Antibody variants against a Burkholderiales translational machinery protein

The site on this translational machinery protein from Burkholderiales posed a mixed chemical problem. Its helical surface, rich in alanine and threonine, ran through a short loop into a strand, with charged residues lying among the nonpolar ones. An antibody had to cover the nonpolar patches while compensating any polar groups it took out of water.

Target sequence: MSLNNAVVWLDHVKAHVIHFDKDAAESESLKTHSTHPHPHVKHGDSHASEDDNTRFYNEIAATLKDSQQILVVGPAGEKTAFMKHLTANATAIADKVKAVETVDHPSDSQLLSFARQHFISAGGLQ

Starting antibody Fv: VH: QVQLVQSGAEVKKPGSSVKVSCKASGGSINEYAVSWVRQAPGQGLEYLGWILDLIEFEKYNEKFKGRVTITADKSTSTAYMELSSLRSEDTAVYYCARGNQFVGGISGLEGYWGQGTMVTVSS VL: DVVMTQSPLSLPVTLGQPASISCRSSQSLVNQYGVTYLYWFQQRPGQSPRRLIYKVSNRASGVPDRFSGSGSGTDFTLKISRVEAEDVGVYYCMQFLDASITFGQGTKLEIK

Here is the predicted structure of the unmutated complex.
């Protein structure tokens, strides 16, 4: 049986994706394939290339294609930008996102625990 | 169950604007897709646009570019559709619809529908 | 833009007989993830529209099993196995590919 639940934590340089159920979990990390961020441009104020963000978001979406329930989290605005991308370009995946929440730089263990608790509280972890 | 209650019928002059409200009772607005659809007398359904306020997403029918604005107010659980520069062909029943699933790319049309608001544009 | 074409536009039916409504899209409604974005709505006289079928063939909650949807790619069908008086109204197909929305013209179902 595939691990049907997923949590994605992302910021503007990386994403952590954990696929899980109540007993098992598998994690992976994704980084942007863009060039290094311009040294003097603060993240969040960037006019980053639309193509770079699109490639990164598409790679994250590919990890989610078989997920049945998805939690999207992150510390800042990238979770919102990712959701805009999914909604416009990968609606089938967007339909499975159950929440978008602020989570500040967790360990993988903390992220998994947060995600399990979220779906338990929503009555949906199996 | 969520109920969507729309504001009352309006009669408007050409060139003016109308703002129709859509209040969700027993639920919220900002976390779900909200669509606006209209139906001219004796005609089919015509999409105006939809938003998902939580993720700052909006998409409008290009036919109405610049004339329609859809917004949401989390504190009152109310969505709004404003249509400007009204013409006689804008006479229609205007419906709001809200999704029944949290977040997502669903337009809201498969969820709850408001009762409709008749907007009449005449001299 | 995706164009949705329904036929027939007017459908008189005898009570207890089957009804079939066709909907064709100008392009495939299947996205890169294999999901087909075709929906059916019913609007009874004087009422708001309601969802009938989602994603081609899934009945919405409260929709009787006499309603069925089928099709693939660009060609879709809504069937009512035995028409009842409460089925009078206008039926719309709709596409939602890539967050874009287009309705068909509507099919008015009447009891003959």

All structures and binding effects described here were predicted by computation, and none was measured at the bench. HC and LC mark the antibody's heavy and light chains, each numbered sequentially rather than by an antibody scheme.

The first design made the mutation HC F57→S in CDR-H2, where the phenylalanine had rested against target T87 and A88. Relative to the starting antibody, the mutation was predicted to strongly disfavor complex formation. No reliable binding pose emerged. A small, polar serine probably could not cover the helix as the ring had, and HC F57 was retained.

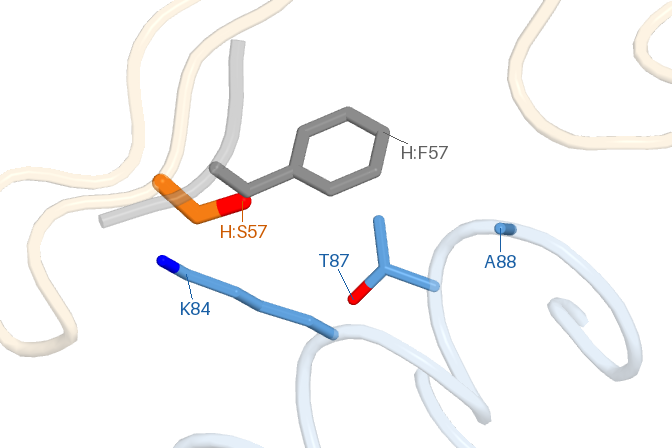
HC F57→S is shown with the old side chain in gray, the new one in orange, and target K84, T87 and A88 in blue. Dashes in these pictures mark polar contacts in a single prediction; the text goes by what most predictions agree on, which may be fewer bonds.

HC F102→M replaced a CDR-H3 ring that lay against target K98 and A99. The computed call was that binding was up, and the mutation was carried forward. Methionine only grazed target V97 and K98, while HC E56 gained a contact with target T80. Since HC position 102 now touched the target less, the benefit may have come from letting the antibody settle differently without the ring.

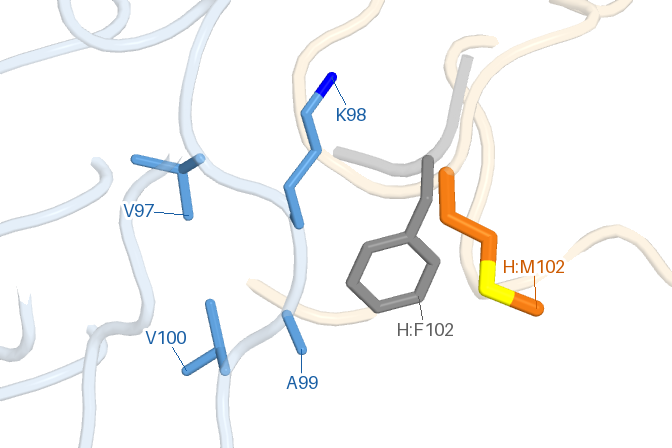
HC F102→M is shown beside target V97, K98, A99 and V100.

HC M102→P changed the same position again, removing the methionine that grazed target V97 and K98. This variant's predicted affinity increased over the best design so far, and proline was kept. It made the same faint contacts, so these did not explain the gain. Proline restricts the backbone and may have helped hold CDR-H3 in a shape suited to binding.

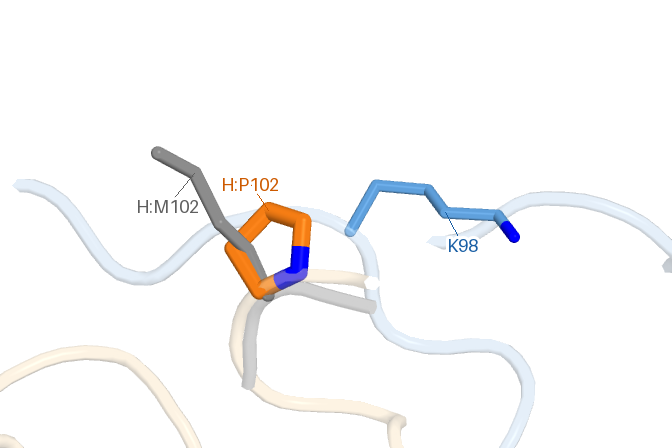
This close-up shows HC M102→P with target K98.

HC G104→M added a side chain to a CDR-H3 glycine that shared a backbone-to-backbone hydrogen bond with target V97. The prediction: a much worse binder. The antibody could not be placed with confidence, and glycine stayed. Such a close approach of two backbones may have left no room for methionine, or required a conformation that glycine adopts more easily.

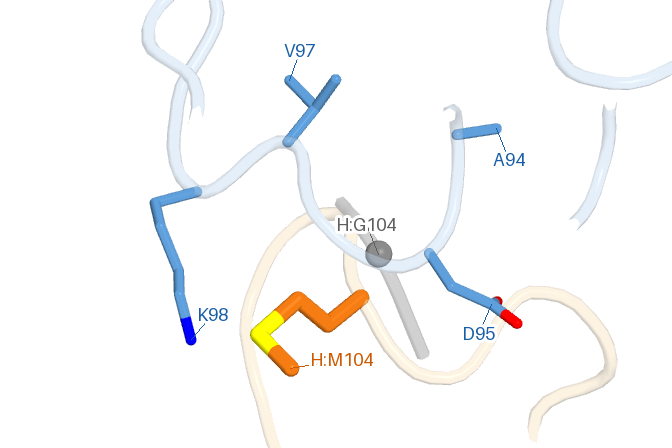
Target A94, D95, V97 and K98 are drawn near HC G104→M.

HC I55→L exchanged a CDR-H2 isoleucine, in contact with target M83, for its isomer. Against the best design so far, the mutation seemed in the model to greatly disfavor complex formation, and it was dropped. There was no dependable pose to inspect. The two residues are similar in size and hydrophobicity, which suggested that the shape of isoleucine, branched nearer the backbone, mattered here.

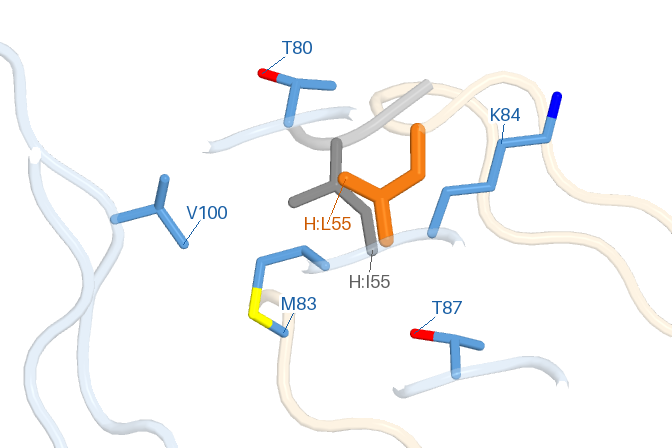
HC I55→L appears with target T80, M83, K84, T87 and V100.

HC V103→Y altered a CDR-H3 valine nestled against target V97, K98, A99 and V100, where the target's loop entered the strand. Here the call was that predicted binding was sharply down. The bound arrangement became uncertain, and valine was retained. A long aromatic side chain with a polar tip probably did not fit the space that the compact valine had occupied.

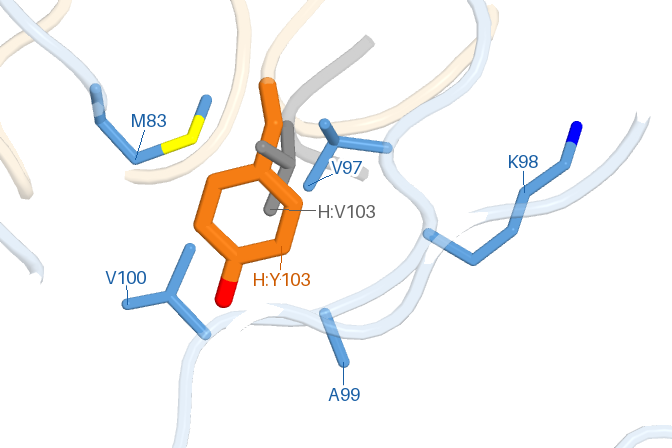
HC V103→Y is shown alongside target M83, V97, K98, A99 and V100.

LC D98→G removed a CDR-L3 aspartate that only brushed target A88 and T91. The variant's modelled affinity decreased, so aspartate stayed. Glycine brushed the same residues, but HC V103 lost its contact with target A99. The local contacts offered no explanation, though a more flexible CDR-L3 might have shifted how the antibody sat.

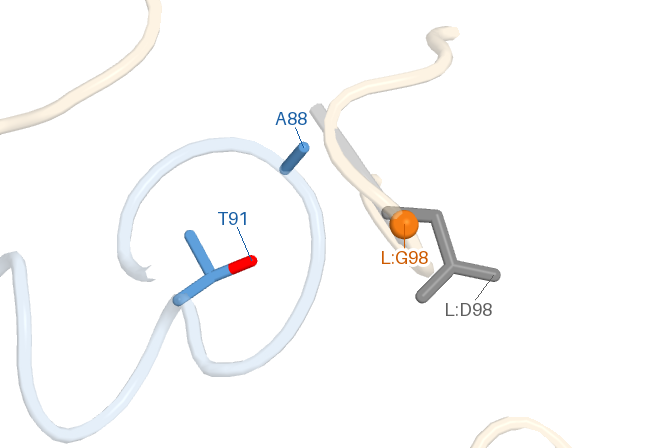
This view shows LC D98→G with target A88 and T91.

The next design combined HC G104→L with LC Y37→R. The glycine had bonded to the backbone of target V97, while the CDR-L1 tyrosine had leaned on target T91 and A92 and hydrogen-bonded to the latter's backbone. The computed result: a far worse binder. No trustworthy pose was found, and neither mutation was kept. Crowding at HC position 104 would agree with the methionine result, but the effect of the arginine could not be separated from it.

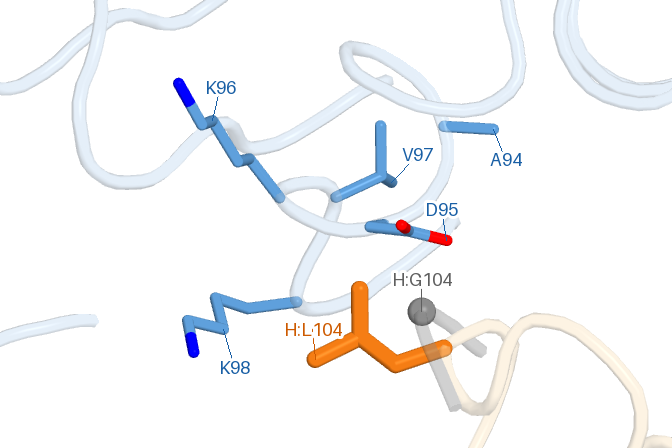
HC G104→L is drawn with target A94, D95, K96, V97 and K98.

HC E56→G removed a CDR-H2 glutamate that touched target T80 and formed a salt bridge with target K84. Compared with the best design so far, the mutation was expected to disfavor complex formation, and it was set aside. Glycine made only a marginal contact with target K84. Losing both the charge pair and the side-chain packing was the likely cost.

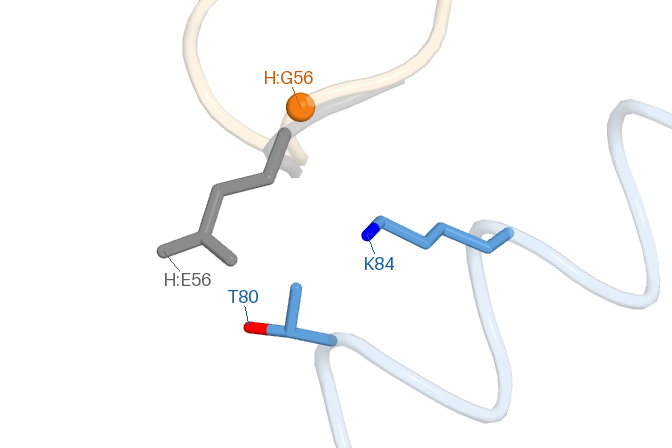
Target T80 and K84 are shown near HC E56→G.

HC G111→A added a methyl group at a CDR-H3 position with no persistent target contact. The call from the model was that binding was up, and alanine was carried forward. It made no lasting contact either, but the interface rearranged. HC G104 switched its backbone hydrogen bond from target V97 to target D95, and HC I106 gained a contact with target T91 and a bond from its backbone to target D95. Meanwhile, LC Y37 lost its hydrogen bond to target A92, and LC K55 its salt bridge with target D95. Alanine plausibly acted indirectly, by biasing the loop's conformation.

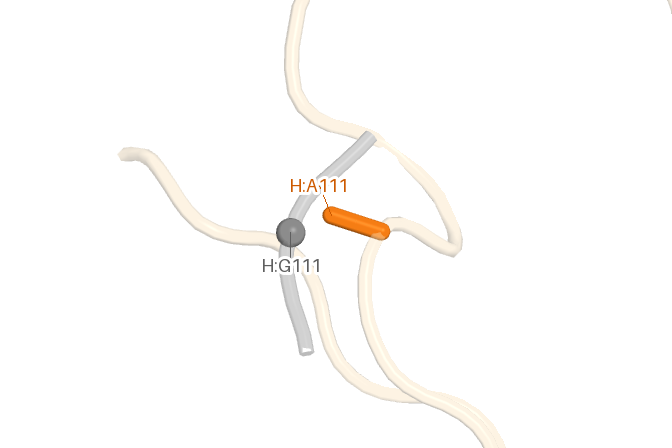
HC G111→A is shown in close-up, with no target residue near enough to be drawn.

LC Y33→M replaced a CDR-L1 tyrosine that covered target A90, A92 and I93. Predicted affinity decreased for this variant, and tyrosine remained. Methionine reached target K65, A92 and I93 but not A90. HC F57 also lost contact with target A88, and LC Q32 lost a hydrogen bond to the backbone of target N89. The flat ring may have seated this part of the interface better than a flexible chain could.

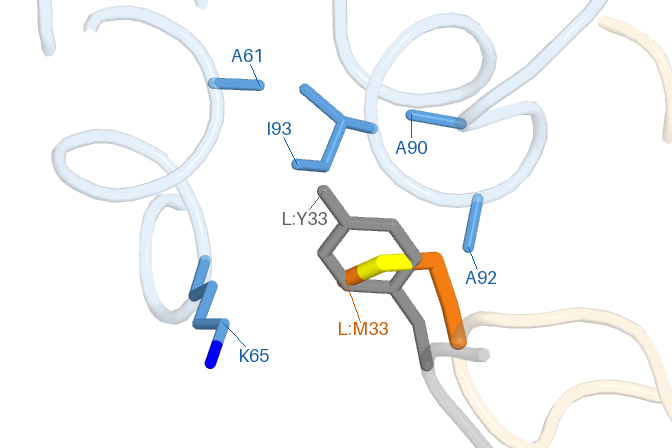
LC Y33→M appears beside target A61, K65, A90, A92 and I93.

HC I106→W enlarged a CDR-H3 residue that touched target T91 and hydrogen-bonded through its backbone to target D95. The modelled outcome: a better binder, which became the best design so far. Tryptophan kept those interactions, spread over target T87, A94 and D95, and added a hydrogen bond to the backbone of target T91. The HC G104 bond returned from target D95 to V97, and the HC G105 backbone gained bonds to target D95 as HC S107 lost its own. The indole probably suited this surface because it offered both a broad face to cover small residues and an NH to meet a carbonyl.

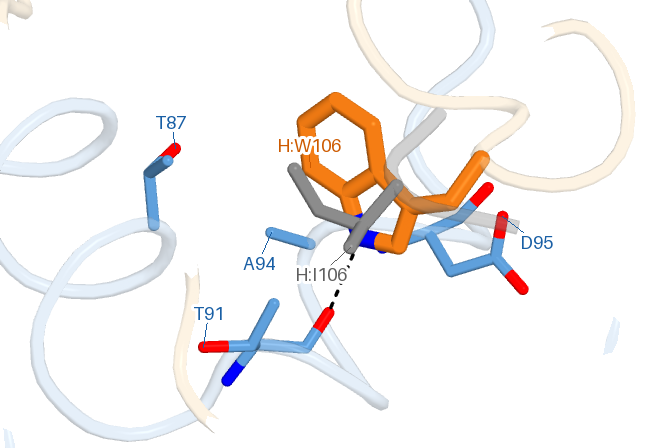
This close-up shows HC I106→W with target T87, T91, A94 and D95.

HC N100→R and HC E110→L were made together in CDR-H3, where neither original residue consistently touched the target. Relative to the best design so far, the pair was predicted to favor complex formation, and both were kept. Neither new residue made a stable target contact, although HC F57 gained one with target K84. A change in loop shape or the more positive net charge might have contributed, but the contacts did not settle the cause, and neither mutation could be credited alone.

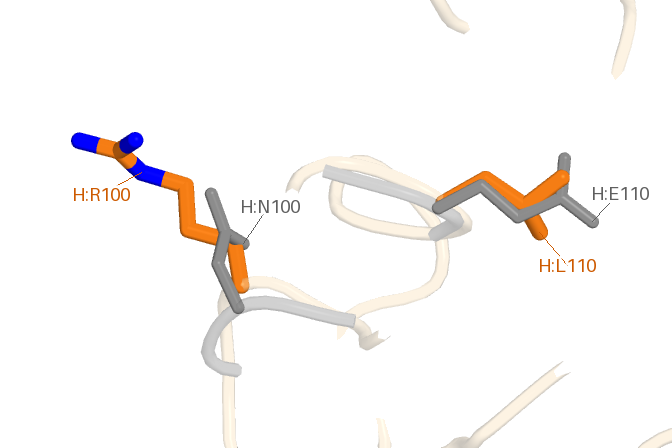
HC N100→R and HC E110→L are shown without target residues, since none lies close enough to draw.

HC G105→L replaced a CDR-H3 glycine whose backbone hydrogen-bonded to both the backbone and the side chain of target D95. The computed call was that binding was steeply down, and glycine was retained. Leucine merely skimmed target D95 and K98, without those bonds. HC V103 lost contact with target K98 and A99, and HC G104 lost its bond to target V97. The added bulk probably pushed this stretch of the loop away from the target.

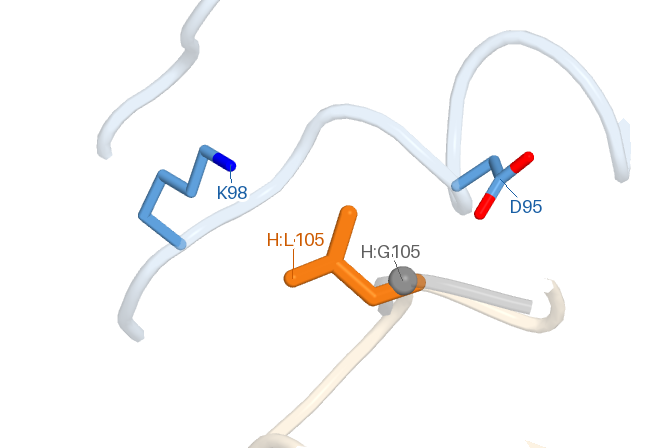
HC G105→L is drawn alongside target D95 and K98.

The best design overall carried HC N100→R, F102→P, I106→W, E110→L and G111→A, with the LC unchanged. It was predicted to bind far better than the starting antibody, and its interface was modelled with confidence.

Final sequences: VH: QVQLVQSGAEVKKPGSSVKVSCKASGGSINEYAVSWVRQAPGQGLEYLGWILDLIEFEKYNEKFKGRVTITADKSTSTAYMELSSLRSEDTAVYYCARGRQPVGGWSGLLAYWGQGTMVTVSS VL: DVVMTQSPLSLPVTLGQPASISCRSSQSLVNQYGVTYLYWFQQRPGQSPRRLIYKVSNRASGVPDRFSGSGSGTDFTLKISRVEAEDVGVYYCMQFLDASITFGQGTKLEIK

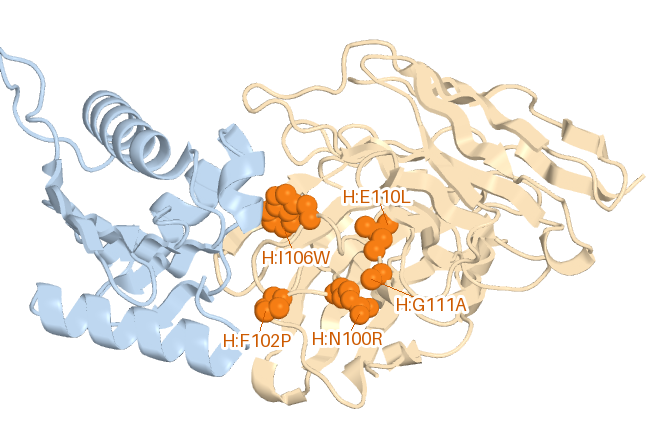
The whole final complex is shown with the target in pale blue, the antibody in pale orange and the side chains that differ from the start as orange spheres.

Taken together, the predictions favored aromatic cover for the target's helical surface: HC F57 over target K84, T87 and A88, HC W106 over target T87, T91, A94 and D95, and LC Y33 over target A90, A92 and I93. HC W50 and LC Y37 also lay on this surface, though neither was varied alone. Compact, beta-branched side chains were preferred at HC I55, against target M83, and at HC V103, against target V97 to A99.

On the polar side, the predictions favored glycines at HC 104 and 105, whose backbones bonded to target V97 and D95, with LC Y37 and LC K55 also engaging target D95 in the final model. Acidic residues fared better than glycine at HC 56 and LC 98. At positions with little or no target contact, the preferred residues were HC P102, HC A111 and the pair HC R100 and L110. The changes to avoid, by these predictions, were adding bulk at HC 103 to 105, moving the branch at HC 55, and giving up the rings at HC 57 and LC 33.